The target is an Fe-S-cluster oxidoreductase from Alteromonadales. Its binding site combines strands, loops and helices, which a nanobody meets mainly through CDR3, with help from CDR1, CDR2 and the framework.

Target sequence: MPNKADWQQIYSTEYVKAPECWKTCGGYCCKNFYGEHFNILDKNGVSLPLLEKEYEYYQSIGGISNITEPPKKRTFNLSNGKSFSIYLLSCNCGGVCEPHGHRPLICRIYPYFPVVDATGTIYDFEYAALMDLFYRDPDAEHKCTLVREQSERIKRELTISLRPLLQDPEVVFVFRCLKELVDRLKLKMNGYINTLDEKQLKKFISKYEWMILSGKPWKDKAFAQRIDDIYEEVKAAFGGEDFL

Starting nanobody: EVQLLESGGGEVQPGGSLRLSCAASGFTVSKSVLSWYRQAPGKQREWVSTILPSGSTYYAESVKGRFTISRDNAKNTLYLQMSSLRAEDTAVYYCAKLKVLGIGGAVFLDVDDYWGQGTLVTVKP

Predicted structure:
């Protein structure tokens, strides 16, 4: 029986064994990732996406401190009449998250998200931070010490710890959509920021900022069609029952 | 508190010019992503122009070469200079401030909008 995620169990699971890792990097992942390069980012925090059912559980336990604004709900409509929603939290904890056990899923699986097939089987990992996608050979130069020093250990731990979460077809769907978007961004930007001089970097950043502000990576019909296809692929892989 | 107040709208003949202003308070214009949008009667709101903190400017294809976005950092004010106006430019014009945060998951910027009340531009037939 395909199961809905058990958010209580998820919030009690140790996905990445890295106590107090913020002391080694100063909480870089809780700050605007590579924000020193961006002209358009507000410097005072990050937006944390929670699935709708995750947000319900998160509220029930009181959440974390350092949420600076009321949460925002974003609803995404599929062409088949289905939709899913996320909540976005504006967090400014700066690496000192309290209570630590209440932090959202995205903070627990950092620095990676799993790349999965339609059945939820992991076959790769992608970087979770905003600009990590554009580093050539990022492990040696990454600002997150887990990536720089412990990448293989973290991936092994995540491969095991994510299995229960990946029994939920909605979660599988979301990770597959995220991978699709990542691949489109990589194709459109076609470059690595750590291979650019100062002038080239400014041009690259301006191109990325405008592409994002204009919504071009996700507003085209090919992307919308691919998202619909992903929904049907996951639905079929999980027994053909609608999961949204 | 973020506030945006548009002014400068009115009636104009085809081919004429207007300059719209957006007085901003509660934030610094030079450090912000600022845009103009417009909404014609019975139409969806459409993007017109954007200026980035870097000074880079962008325009909708329908207004390129006719409209110019600019800002005065000392007055904390955004402008839209409109020229060669046409009947299809008739709309309520809104200025907007975008708040941009990075989202975990690598690819999204969380874009939130603060809007003014709008100023009506009417281009006579």
């Amino acid at each position: 029986m395909p199961n809905k995620a058990d958010w209580q169990q998820i919030y009690s699971t140790e996905y990445v064994k890295a106590p107090e890792c913020w002391k080694t990097c100063g909480g870089y992942c809780c700050k605007n990732f590579y924000g020193e390069h961006f002209n358009i980012l507000d410097k005072n925090g990050v937006s944390l996406p929670l699935l709708e059912k995750e947000y319900e559980y998160y509220q029930s336990i009181g959440g974390i401190s350092n949420i600076t604004e009321p949460p925002k709900k974003r609803t995404f409509n599929l062409s088949n009449g289905k939709s899913f929603s996320i909540y976005l939290l504006s967090c400014n904890c700066g690496g000192v998250c309290e209570p630590h056990g209440h932090r959202p899923l995205i903070c627990r699986i950092y620095p990676y998200f799993p790349v999965v097939d339609a059945t939820g089987t992991i076959y790769d990992f992608e970087y979770a931070a905003l600009m990590d996608l554009f580093y050539r050979d990022p492990d040696a130069e990454h600002k997150c010490t887990l990536v720089r020093e412990q990448s293989e250990r973290i991936k092994r731990e995540l491969t095991i710890s994510l299995r229960p979460l990946l029994q939920d077809p909605e979660v599988v769907f979301v990770f597959r959509c995220l991978k699709e978007l990542v691949d489109r961004l990589k194709l459109k930007m076609n470059g690595y920021i750590n291979t650019l001089d100062e002038k080239q970097l400014k041009k690259f950043i301006s191109k990325y900022e405008w592409m994002i502000l204009s919504g071009k990576p996700w507003k085209d019909k090919a992307f919308a069609q691919r998202i619909d296809d992903i929904y049907e692929e996951v639905k079929a892989a999980f027994g053909g029952e609608d999961f949204l | 508190e973020v506030q945006l107040l548009e002014s400068g709208g009115g009636e104009v003949q085809p081919g004429g010019s207007l300059r719209l202003s957006c007085a901003a308070s509660g934030f610094t214009v030079s450090k912000s992503v600022l845009s103009w949008y417009r909404q014609a009667p019975g139409k969806q709101r459409e993007w017109v122009s954007t200026i980035l903190p870097s000074g880079s400017t962008y325009y909708a294809e329908s207004v390129k070469g006719r409209f110019t976005i600019s800002r005065d950092n000392a007055k904390n004010t955004l402008y839209l200079q409109m020229s060669s106006l046409r009947a299809e430019d008739t709309a309520v014009y809104y200025c907007a401030k975008l708040k941009v945060l990075g989202i975990g998951g690598a690819v999204f910027l969380d874009v939130d909008d603060y809007w003014g009340q709008g100023t009506l531009v009417t281009v006579k037939p």

All structures and binding effects described here are computed predictions, not measurements. Numbering runs sequentially along each chain and follows no antibody scheme. Swaps are always in the nanobody, and each variant is built from and compared with the baseline, the best design so far.

What happens on swapping proline 53 to leucine and aspartate 110 to leucine? In CDR2, Pro53 rests on target Asn39 and Ile40. In CDR3, Asp110 hydrogen-bonds to target Ser47 and forms salt bridges with Lys72 and Arg74. The pair is predicted to be very damaging, and the baseline stays. No reliable binding arrangement emerges, so blaming the lost charge is only a guess.

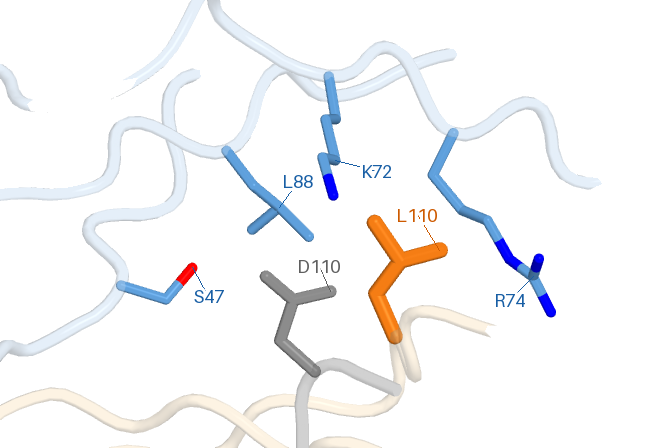
Aspartate 110 to leucine is shown near Ser47, Lys72 and Arg74, with the old side chain gray, the new orange and target residues blue. Here and below, any dashes link polar atoms that lie close in one sampled model; a bond that most other predictions lack is treated as absent in the text.

What about glycine 102 to alanine with alanine 106 to serine? These CDR3 residues make backbone hydrogen bonds to target Ser47 and Ala128, respectively. Far superior by the score, this variant becomes the baseline. Ala102 keeps its bond and adds packing against target Tyr34 and Leu41, while Ser106 makes only glancing contacts. The added methyl may fill a small gap, though neither swap is tested alone.

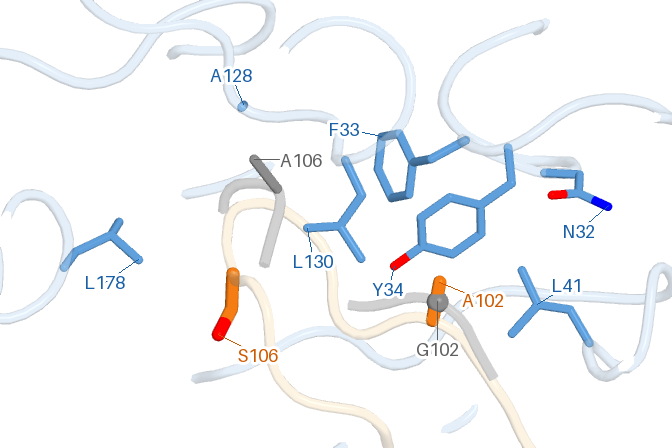
Glycine 102 to alanine and alanine 106 to serine appear with target Tyr34, Leu41 and Ala128.

How do proline 53 to methionine and aspartate 112 to tyrosine fare? Pro53 touches target Asn39 and Ile40, while CDR3's Asp112 lies near the like-charged target Glu69. The variant is far inferior by the score and is dropped. Met53 gains a backbone bond to Asn39 but leaves Ile40, and Tyr112 meets target Glu69, Lys72 and Ser90. Losing proline's rigidity may matter, but the contacts give no clear explanation.

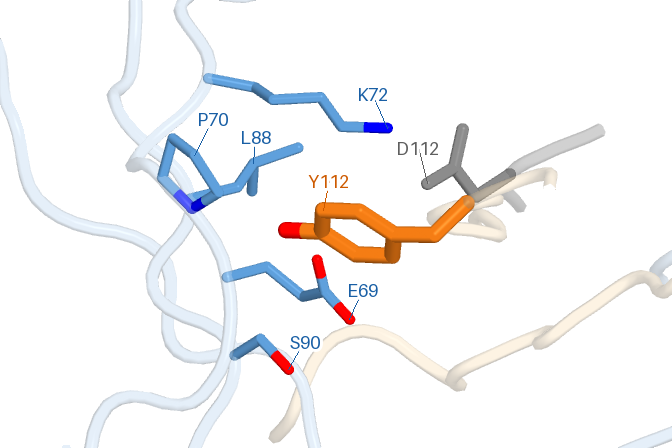
Aspartate 112 to tyrosine is drawn beside target Glu69, Lys72 and Ser90.

What follows from threonine 50 to alanine and leucine 52 to asparagine, both in CDR2? Thr50 lies against target Trp210, and Leu52 grazes Glu209 and its surroundings. The swaps are predicted to be tolerated, with no real change, and are not kept. The nanobody shifts, Ala50 meets target Leu213, and Asn52 hydrogen-bonds to Glu209. Losses elsewhere, including a hydrogen bond to target Ser206, may offset these gains.

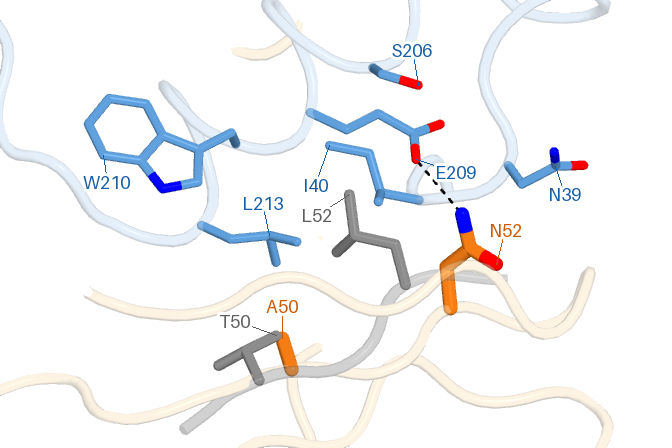
Threonine 50 to alanine and leucine 52 to asparagine appear with target Glu209, Trp210 and Leu213.

And tyrosine 58 to valine with valine 100 to leucine? CDR2's Tyr58 hydrogen-bonds to target Ser206 and leans on Trp210. CDR3's Val100 touches target Ile40 and pairs with the Asp42 backbone. This combination is predicted to be severely damaging and is discarded. Without a dependable model of the complex, the cause remains open.

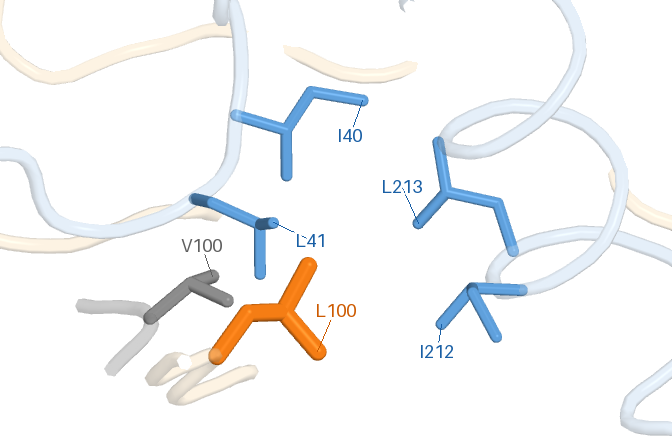
Valine 100 to leucine is shown near target Ile40 and Leu41.

What comes of phenylalanine 108 to tyrosine plus aspartate 110 to alanine? CDR3's Phe108 sits among target Phe76, Leu181 and Trp218, while Asp110 bonds to target Ser47 and Lys72. By the score the result is far inferior, so the baseline holds. The nanobody repositions, Tyr108 hydrogen-bonds to target Asn32 among different neighbors, and Ala110 makes little contact. A hydroxyl may suit the original oily patch poorly, or removing aspartate may release an anchor.

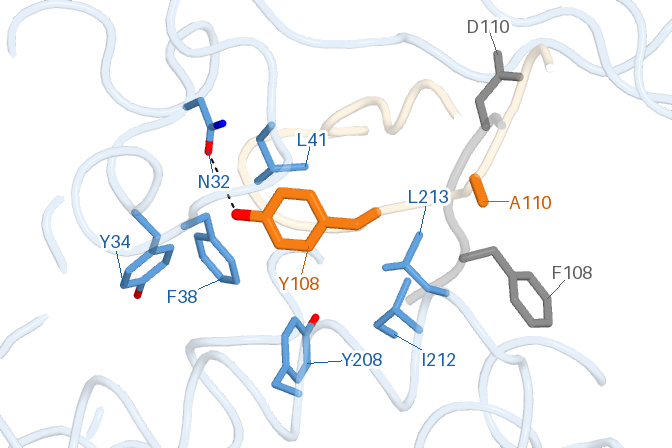
Phenylalanine 108 to tyrosine and aspartate 110 to alanine appear near target Asn32, Tyr208 and Leu213, with the old nanobody overlaid on the new pose.

What does leucine 101 to arginine do? In CDR3, Leu101 contacts target Asp42, Gly45, Ser47 and Ser90. The swap is predicted to be advantageous and joins the baseline. Arg101 retains the Gly45 contact and forms a salt bridge with Asp42, suggesting that a positive charge suits this polar, acidic spot better than a hydrocarbon.

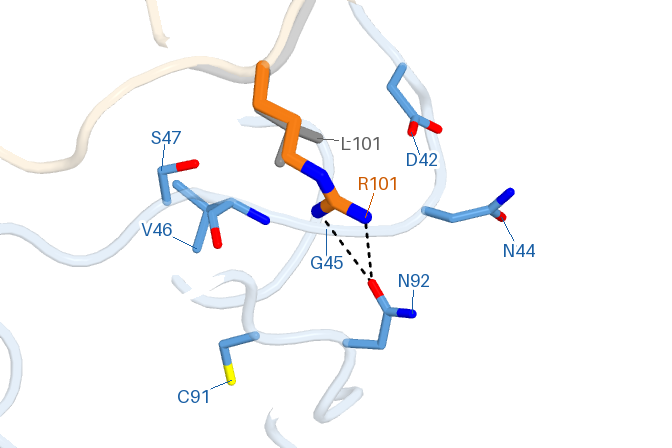
Leucine 101 to arginine is drawn with target Asp42 and Gly45.

How does leucine 109 to tyrosine compare? CDR3's Leu109 nestles against target Ile212 and Leu213, and its backbone hydrogen-bonds to Arg74. The variant is inferior by the score, so leucine stays. Tyr109 also reaches target Ile40, Leu41 and Tyr208, but the Arg74 bond disappears and nanobody Phe108 leaves target Phe76. The larger ring probably displaces the loop.

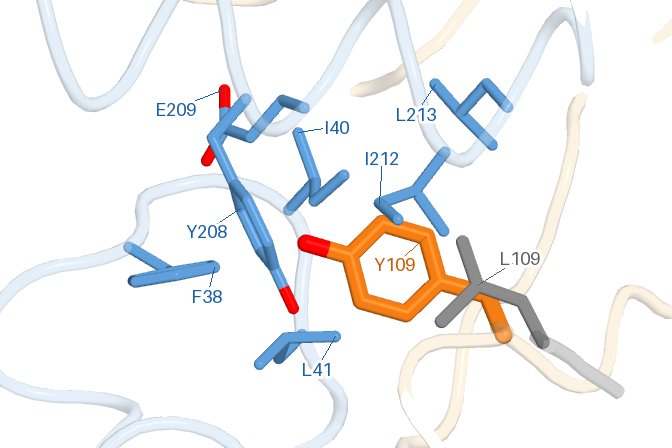
Leucine 109 to tyrosine is shown among target Tyr208, Ile212 and Leu213.

What of isoleucine 103 to glutamine with phenylalanine 108 to tryptophan? CDR3's Ile103 covers target Pro49 and Leu88, and Phe108 touches target Phe76 and Leu181. Predicted to be highly damaging, the pair is left behind. Gln103 only skims the surface, Trp108 keeps just Leu181, and nanobody Arg101 loses its bridge to target Asp42. Either added polarity at 103 or added bulk at 108 could be responsible.

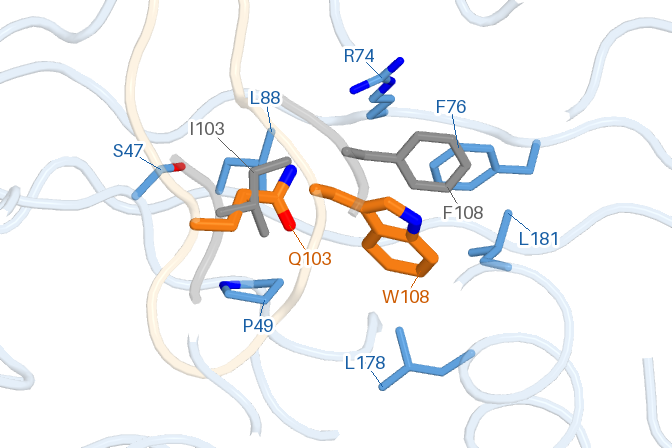
Isoleucine 103 to glutamine and phenylalanine 108 to tryptophan appear with target Pro49, Phe76, Leu88 and Leu181.

Where do glycine 104 to isoleucine and phenylalanine 108 to leucine lead? CDR3's Gly104 pairs with the backbone of target Ser47, and Phe108 rests on target Phe76 and Leu181. The variant is superior by the score, and both swaps carry forward. Ile104 keeps the backbone bond and reaches target Phe33, Val46, Leu48 and Ile106, while Leu108 contacts Phe76, Leu181 and Trp218. Filling a hydrophobic pocket plausibly helps, although the two contributions cannot be separated.

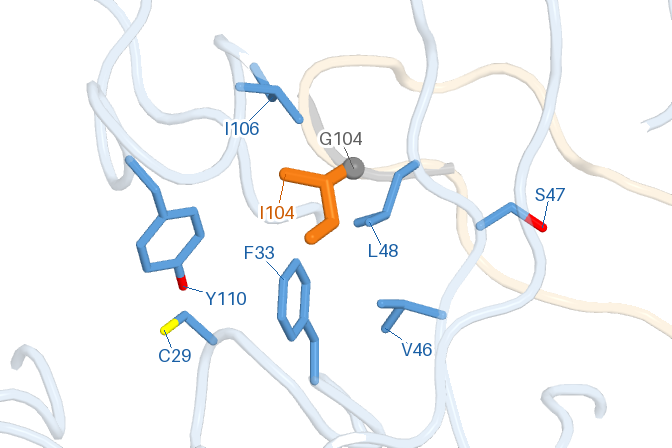
Glycine 104 to isoleucine is drawn among target Phe33, Val46, Leu48 and Ile106.

What is the effect of valine 107 to glycine? CDR3's Val107 lies against target Leu130, Leu181, Leu185 and Trp218. The swap is predicted to be damaging, and valine remains. Gly107 hardly reaches the target, and nanobody Ile104 loses target Phe33. Removing the side chain likely leaves a hollow and loosens the loop.

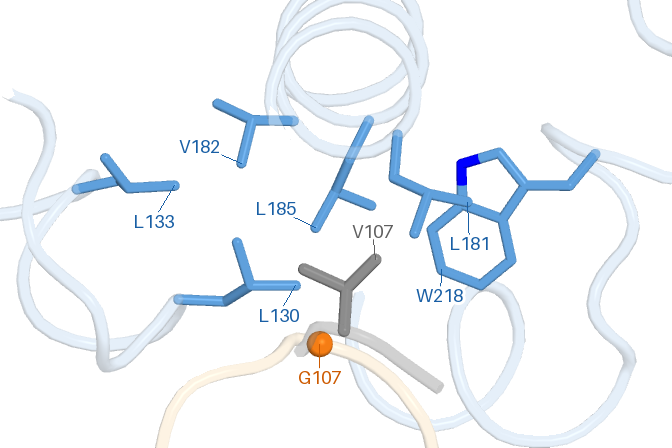
Valine 107 to glycine is shown with target Leu130, Leu181, Leu185 and Trp218.

How does arginine 101 to tryptophan turn out? Arg101 now forms salt bridges with target Asp42 and Glu69 and hydrogen-bonds to Ser90. Tryptophan is far inferior by the score and is not adopted. It merely brushes target Leu41 and Lys72, and nanobody Lys99 also loses its bridge to Glu69. Charge, more than size, seems to count here.

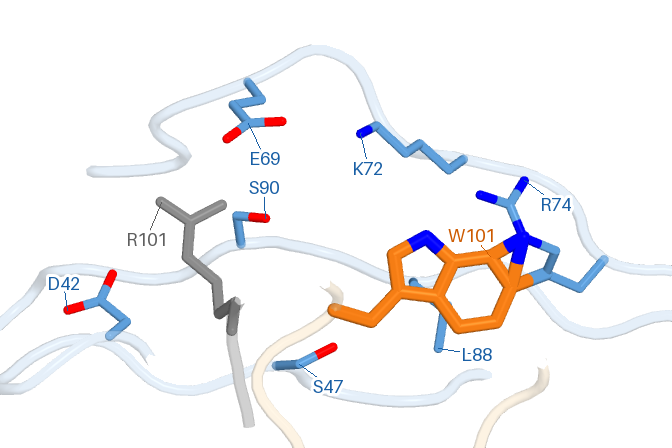
Arginine 101 to tryptophan appears beside target Asp42, Glu69 and Ser90.

What about leucine 52 to phenylalanine? Leu52 lightly contacts target Ile40, Ser206, Glu209, Trp210 and Leu213. The variant is inferior by the score, leaving the baseline unchanged. Phe52 packs against all of these except Ser206, but nanobody Thr50 loses Trp210. The ring may gain its contacts at a neighbor's expense.

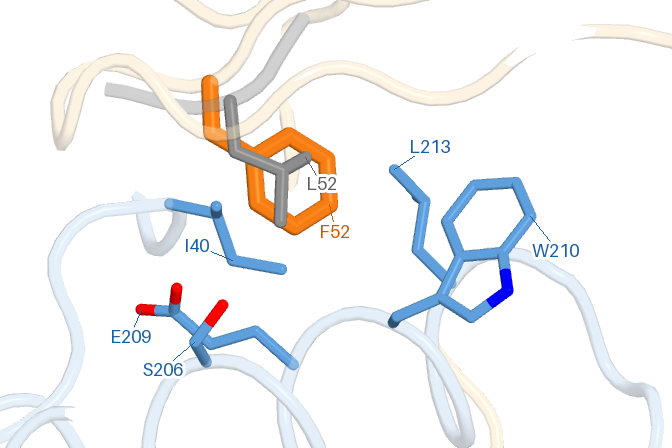
Leucine 52 to phenylalanine is drawn near target Ile40, Glu209, Trp210 and Leu213.

What results from proline 53 to phenylalanine and valine 111 to tyrosine? Pro53 sits on target Asn39 and Ile40, while CDR3's Val111 grazes target Lys72. Together the swaps are predicted to be very damaging, and neither is kept. Tyr111 hydrogen-bonds with target Lys72 and Leu213, but Phe53 loses Ile40. Proline's shape may be important, though it is never replaced alone.

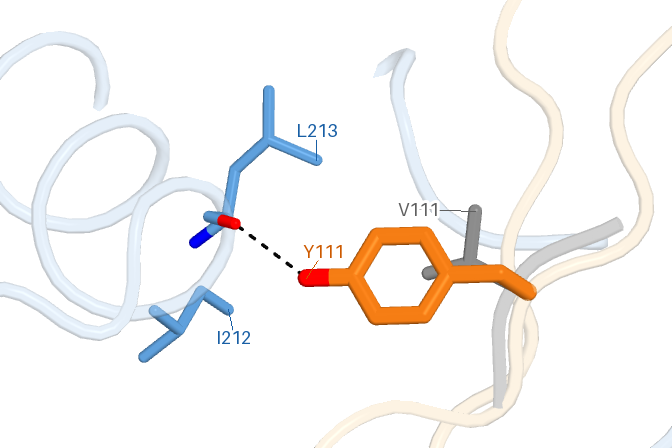
Valine 111 to tyrosine is shown by target Ile212 and Leu213.

How do leucine 52 to tyrosine and aspartate 110 to leucine perform? Leu52 sits loosely near target Trp210, while Asp110 bonds to target Ser47 and Lys72. The variant is far inferior by the score and is set aside. Tyr52 finds no stable partner, and Leu110 touches target Ser47 and Leu88 without the polar bonds. Their loss is a plausible cause, consistent with the other Asp110 replacements, though each has a companion swap.

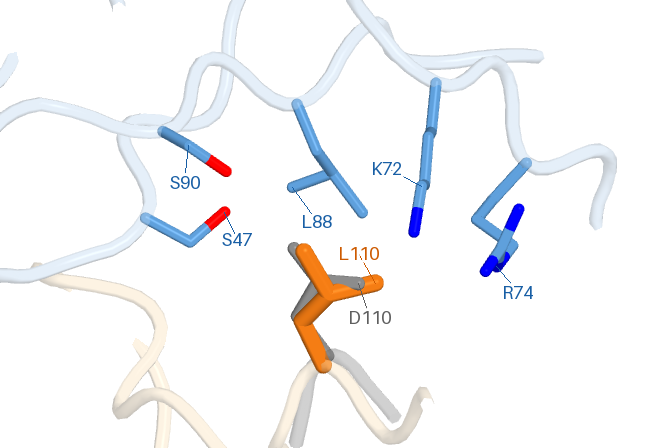
Aspartate 110 to leucine appears with target Ser47, Lys72 and Leu88.

The best design carries Arg101, Ala102, Ile104, Ser106 and Leu108. It is far superior to the start by the score, and its interface is predicted with confidence.

Final nanobody: EVQLLESGGGEVQPGGSLRLSCAASGFTVSKSVLSWYRQAPGKQREWVSTILPSGSTYYAESVKGRFTISRDNAKNTLYLQMSSLRAEDTAVYYCAKLKVRAIIGSVLLDVDDYWGQGTLVTVKP

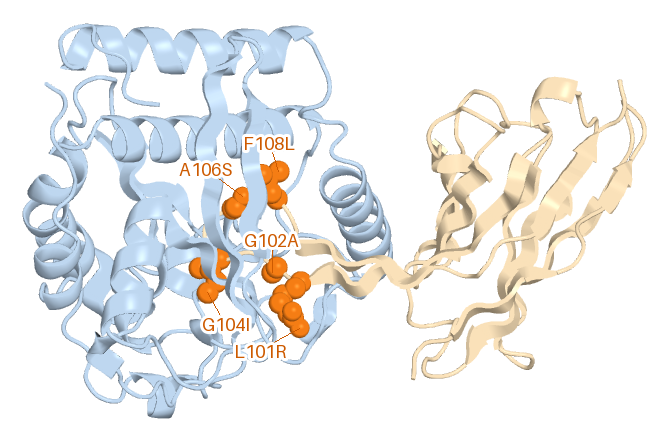
The final complex shows the target in pale blue and the nanobody in pale orange, with changed side chains as orange spheres.

The predictions favor a CDR3 whose backbone pairs with target Asp42, Ser47 and Ala128. Single swaps support arginine at nanobody position 101, facing target Asp42 and Glu69, and valine at 107 and leucine at 109 against hydrophobic helices. Paired swaps suggest, less firmly, a small alanine at 102, aliphatic side chains at 103, 104 and 108, and aspartate at 110 for target Ser47 and Lys72. They also favor keeping nanobody Pro53 and Tyr58. The modelled results argue against removing those charges, stripping the side chain from 107, or placing large aromatic rings at 52, 101 or 109, even where a ring adds contacts.